Substitutions in a minibinder against a Salmonella enterica lyase

Target lyase sequence (possibly a single domain): MKVIEKYKQKKERREIFLYEKYKNYTIEQLTPILYDNDPLKRNAAIFCLQILSGDDVFNLSMNLCHSRDNYKKKIGVTILSQMTHVI

Starting minibinder, 78 residues: NRQKQILDAYRDMLKYLEELVDSGKFSKDDAEFAASIGRNLLSAKEKQPAFKDPEVRRELAEVIEQYAKFLAKVEKSQ

The site was largely helical. The binder's first helix lay against a nonpolar surface including target Phe58, Met62, Cys65, Val77 and Leu80, flanked by target Asp55 at one end and Asn70, Lys73 and Lys74 at the other. Its second helix reached target Lys74, Val77, Ser81 and His85. All structures and binding effects described here were computed, not measured.

The starting design served as the first parent sequence, and only a higher-ranking variant replaced a parent. R2F/F33M changed binder Arg2, which formed a salt bridge with target Asp55 and touched Phe58 and Ile87, and binder Phe33, which rested on target Lys74 and Val77. Predicted binding was greatly reduced, and no reliable pose emerged. Losing the salt bridge may have contributed, but the two substitutions were not separated.

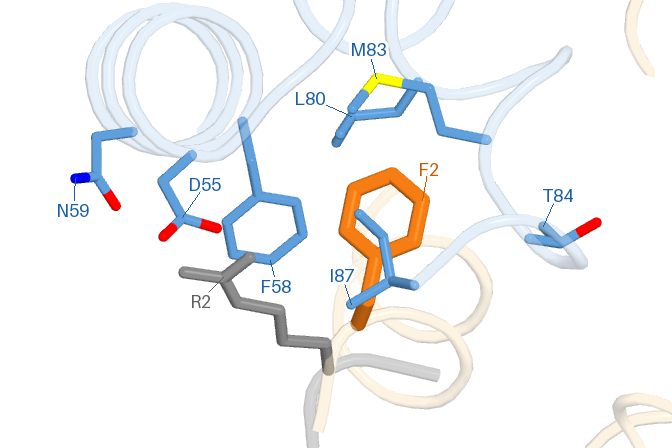
R2F overlaid on the parent pose near target Asp55, Phe58 and Ile87, with the old side chain gray, the new one orange and target residues blue. Each close-up shows one of several predicted models, with close polar atoms joined by dashes; the discussion ignores those that don't recur across predictions.

A9W enlarged binder Ala9, which touched target Cys65. This variant ranked far lower and could not be placed with confidence. The indole probably lacked room in the way this parent sat on the target.

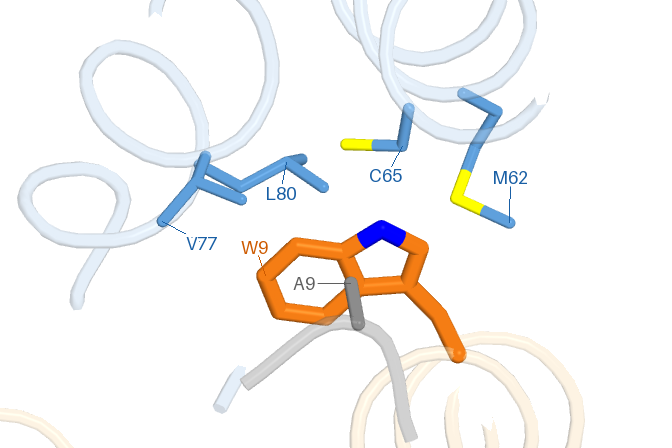
A9W beside target Met62, Cys65, Val77 and Leu80.

Q5L/I6W changed binder Gln5, against target Phe58 and Met62, and binder Ile6, against target Phe58, Leu80 and Thr84. Predicted affinity was much lower. The pose became uncertain, perhaps because tryptophan crowded a surface that isoleucine already covered, although Q5L could also have been responsible.

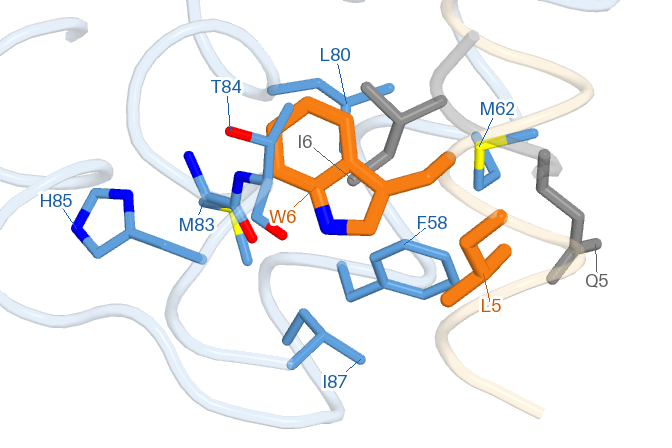
Q5L/I6W overlaid on the parent pose near target Phe58, Met62, Leu80 and Thr84.

A9L put leucine in place of the binder alanine facing target Cys65. The variant was expected to be a weaker binder. Leu9 reached target Met62, Cys65 and His66, and new contacts appeared elsewhere, including a salt bridge from binder Glu32 to target Lys74. However, binder Gln5 lost target Met62, and binder Tyr10 lost target Val77 and Ser81, suggesting that the added bulk disturbed neighboring packing.

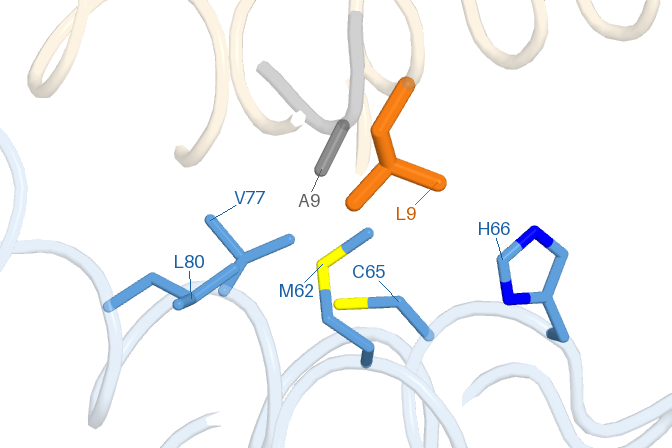
A9L among target Met62, Cys65 and His66.

Y10F/M13K altered binder Tyr10, which lay on target Val77 and Ser81, and binder Met13, which lay on target Lys73, Lys74 and Val77. Predicted binding was sharply reduced, with no dependable pose. A lysine facing two target lysines was plausibly repelled, though removal of the tyrosine hydroxyl may also have mattered.

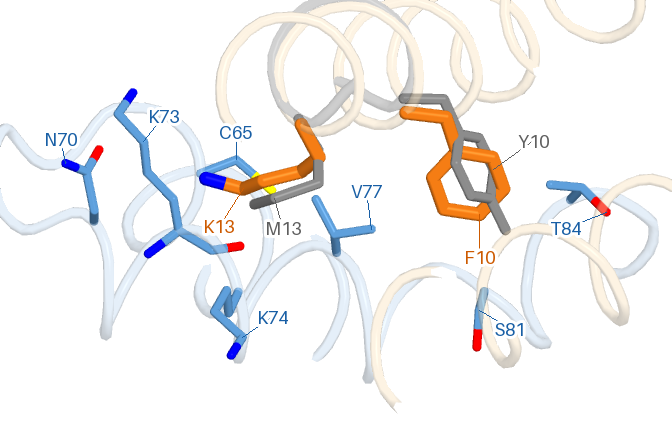
Y10F/M13K overlaid on the parent pose near target Lys73, Lys74, Val77 and Ser81.

M13Q exchanged the same methionine for a neutral, polar side chain of similar length. Predicted binding was essentially unchanged, and the parent sequence was kept. Gln13 retained only target Val77. Binder Ile37 and Asn40 picked up target Val77 and Gln82, respectively, while binder Ile6 lost target Thr84, so gains and losses may have balanced.

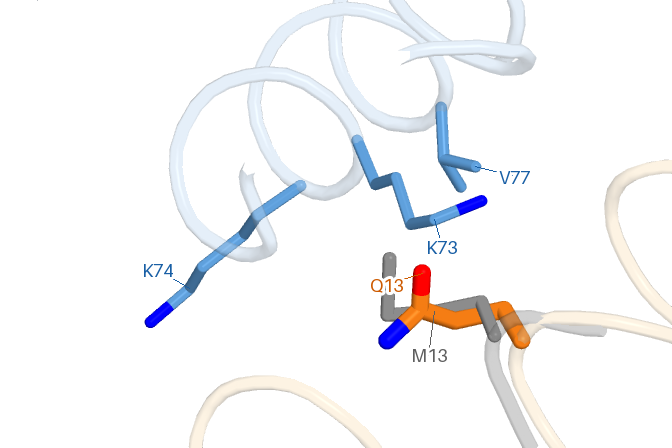
M13Q next to target Lys73, Lys74 and Val77.

On the second helix, D30Y/F33H replaced binder Asp30, a salt-bridge partner of target Lys74, and binder Phe33, which covered target Lys74 and Val77. The variant ranked lower, and its placement was unreliable. Loss of the charge pair, poorer nonpolar packing or both could have accounted for this.

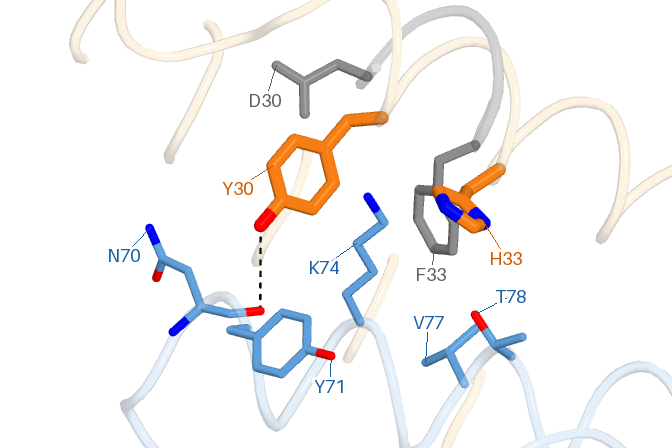
D30Y/F33H near target Asn70, Lys74 and Val77.

I6L swapped binder Ile6, in contact with target Phe58, Leu80 and Thr84, for its isomer. The variant ranked about level with the parent sequence and was not adopted. Leu6 touched target Leu80 and Ile87, suggesting that a similarly sized aliphatic group could serve this nonpolar patch comparably well.

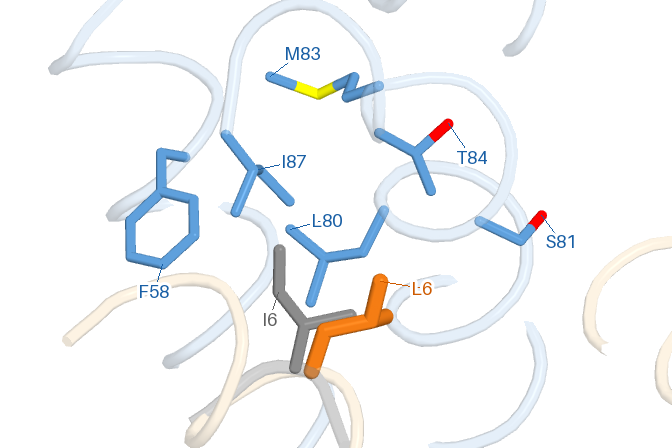
I6L beside target Phe58, Leu80, Thr84 and Ile87.

A9K/M13V changed binder Ala9, at target Cys65, together with binder Met13, at target Lys73, Lys74 and Val77. A much weaker binder was predicted, without a well-defined pose. Lysine brought bulk and positive charge near an already basic patch, while valine shortened the reach of position 13; either might have hurt.

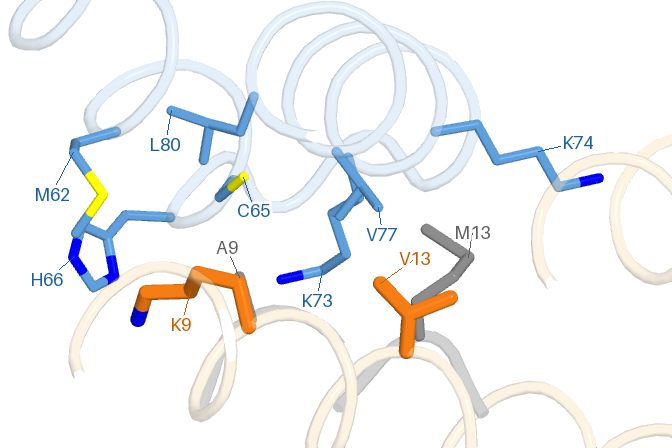
A9K/M13V with target Cys65, Lys73, Lys74 and Val77.

M13V alone isolated the change at the methionine that spanned target Lys73, Lys74 and Val77. Predicted affinity was lower, and the pose was again uncertain. Since glutamine had been tolerated, the position seemed to suit a long, uncharged side chain better than short, beta-branched valine, which is also a poorer helix former.

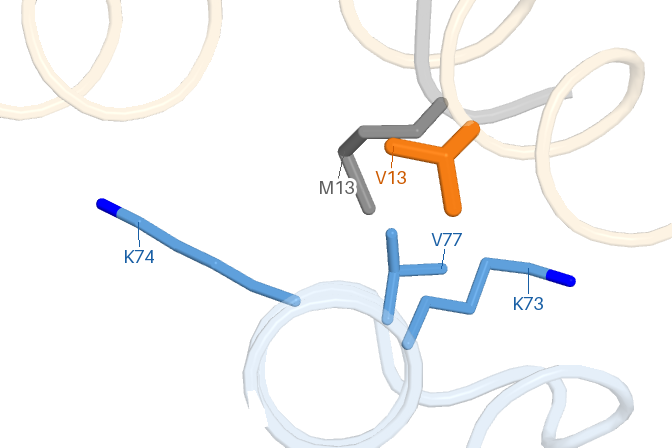
M13V facing target Lys73, Lys74 and Val77.

Y16E replaced binder Tyr16, on the first helix against target Asn70. Predicted binding was greatly improved, and this variant became the parent sequence. Glu16 hydrogen-bonded to target Asn70 and lay against Lys73. The pose shifted, bringing binder Ile37 onto target Val77 and binder Asn40 onto target Gln82, while binder Ile6 left target Thr84. A carboxylate probably complemented this lysine-rich end of the site better than an aromatic ring.

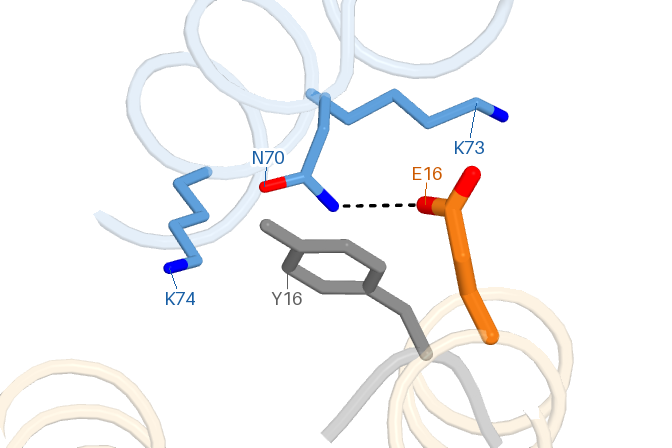
Y16E near target Asn70, Lys73 and Lys74.

A9W was then made in the Glu16 parent, again replacing the alanine at target Cys65. It ranked higher and was carried forward. Trp9 hydrogen-bonded to the backbone of target Cys65 and contacted Cys65, His66, Lys73 and Val77. The binder moved again: its Phe33 gained target Asn70 and Lys73 and its Ser36 gained target Lys74, while its Gln5, Tyr10 and Met13 lost target Met62, Ser81 and Lys74, respectively. The same substitution had ranked far lower with Tyr16, so Glu16 apparently allowed a pose with room for the indole.

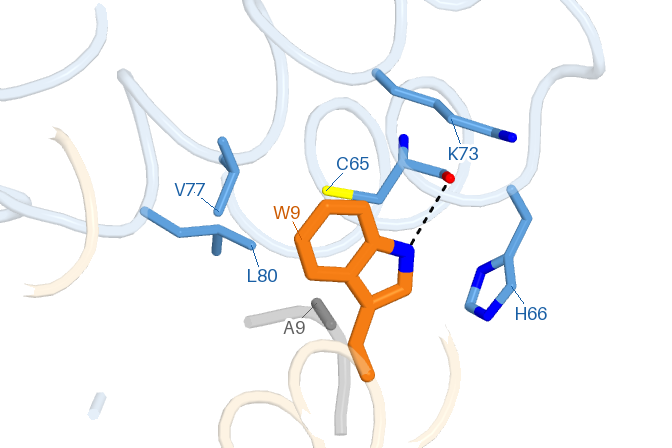
A9W among target Cys65, His66, Lys73 and Val77.

R2K/F33I changed binder Arg2, which now paired with target Asp55, touched Phe58 and Val86, and hydrogen-bonded to the Val86 backbone. It also changed binder Phe33, spread across target Asn70, Lys73 and Lys74. Predicted affinity was far lower, with no trustworthy pose. Lysine kept the charge, so arginine's hydrogen-bonding geometry, the flat phenyl ring or both may have been important.

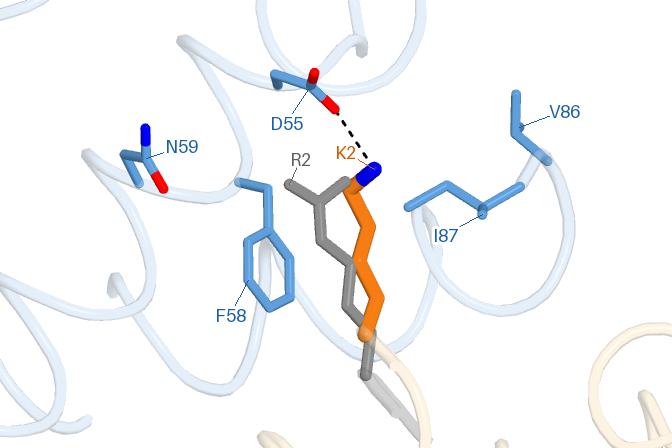
R2K near target Asp55, Phe58 and Val86.

Q5H replaced binder Gln5, which rested on target Phe58. Predicted binding was reduced. His5 made no consistent contact, binder Arg2 lost its packing against target Val86, and binder Asn40 lost its packing against target Val77 and Thr78. The stiffer ring perhaps could not follow the surface as glutamine had.

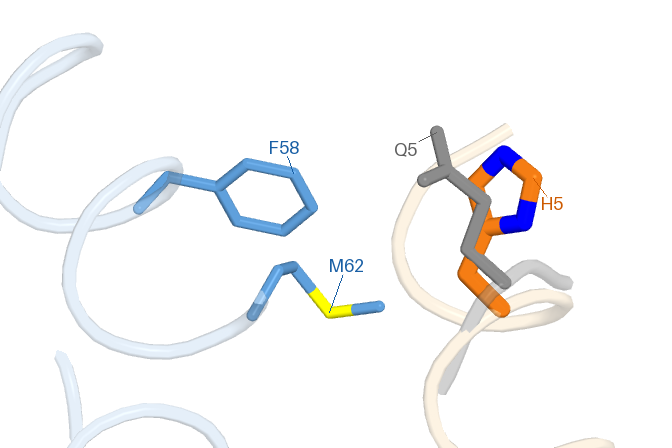
Q5H beside target Phe58 and Met62.

N40Y enlarged binder Asn40, which touched target Val77 and Thr78 from the second helix and hydrogen-bonded to Thr78. The variant was expected to be a weaker binder. Tyr40 kept that hydrogen bond and contacted target Lys74 and Val77, and binder Gln48 gained a bond to the target Ser81 backbone. Binder Ser36 and Ala44 lost target Lys74 and Ser81, respectively, so the ring may have displaced its neighbors.

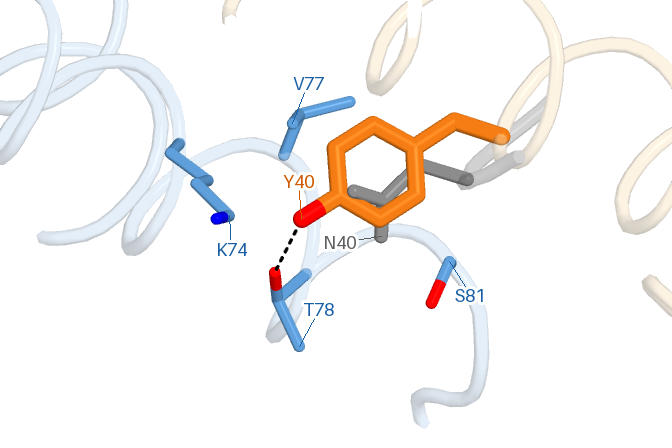
N40Y with target Lys74, Val77, Thr78 and Ser81.

I37Y/N40A altered binder Ile37, which only grazed target Lys74 and Val77, and binder Asn40, the hydrogen-bond partner of target Thr78. This variant ranked much lower. In a shifted pose, Tyr37 met target Gln82 and Ala40 had no lasting contact. Binder Arg2, Ile6 and Trp9 lost packing with target Val86, Leu80 and Lys73, respectively. Either the added bulk or the missing amide could have unsettled the interface.

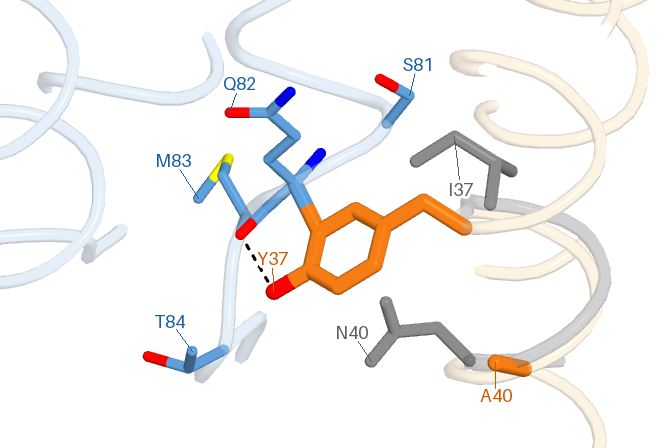
I37Y/N40A near target Ser81, Gln82, Met83 and Thr84, with the parent overlaid on the variant's pose.

E32D/Q48N shortened binder Glu32, which had no stable target partner, and binder Gln48, a loop residue hydrogen-bonded to the backbone of target Leu80 and Met83. Predicted affinity was higher, and both substitutions were kept. Asp32 formed a salt bridge with target Lys74, while Asn48 bonded to the backbone of target Leu80 and Ser81. Binder Asp29 and Asn40 gained hydrogen bonds to target Asn70 and Ser81, respectively, although binder Arg2 and Ala44 lost some packing. The shorter side chains may have positioned their polar groups better, but neither was tested alone.

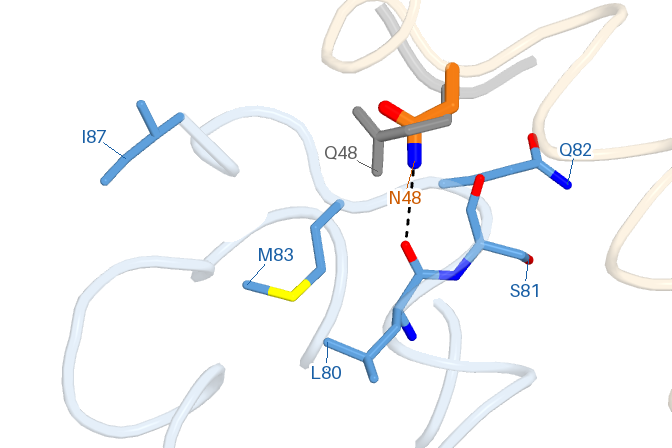
Q48N beside target Leu80, Ser81 and Met83.

The best design, A9W/Y16E/E32D/Q48N, ranked far higher than the start and had a confidently predicted interface. Its sequence was: NRQKQILDWYRDMLKELEELVDSGKFSKDDADFAASIGRNLLSAKEKNPAFKDPEVRRELAEVIEQYAKFLAKVEKSQ

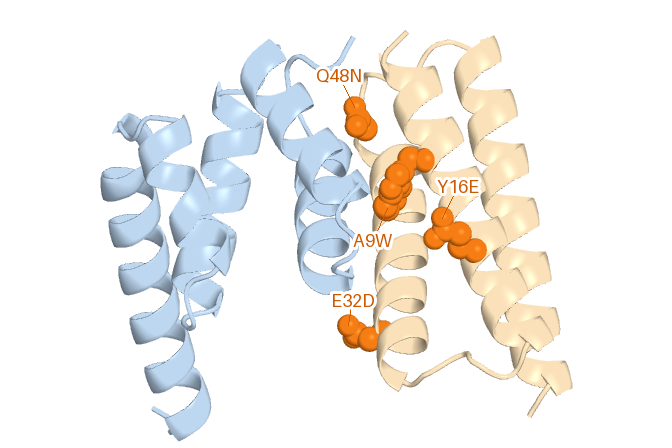
The final complex, with the target pale blue, the binder pale orange and side chains differing from the start as orange spheres.

Overall, the predictions favored a nonpolar center with complementary polar edges. On the binder's first helix, this meant Arg2 at target Asp55, Gln5 and a medium aliphatic residue at position 6 over target Phe58 and Leu80, Tyr10 on target Val77, and a long, uncharged residue at 13. Glutamate at 16 gave the largest gain, though it kept no direct contact in the final model, and tryptophan at 9, against target Cys65, was favored only alongside it.

Along the binder's second helix and the following loop, the predictions favored acidic residues and Phe33 facing target Asn70, Lys73 and Lys74, with compact amides at 40 and 48 bonding to target Thr78, Leu80 and Ser81. They disfavored histidine at binder position 5, valine at 13, tyrosine at 40, and bulk at 9 while Tyr16 remained. Variants that added lysine at 9 or 13, put large aromatics at 6 or 37, or replaced Arg2 or Phe33 also ranked lower, though each of those changes was tested only in a pair.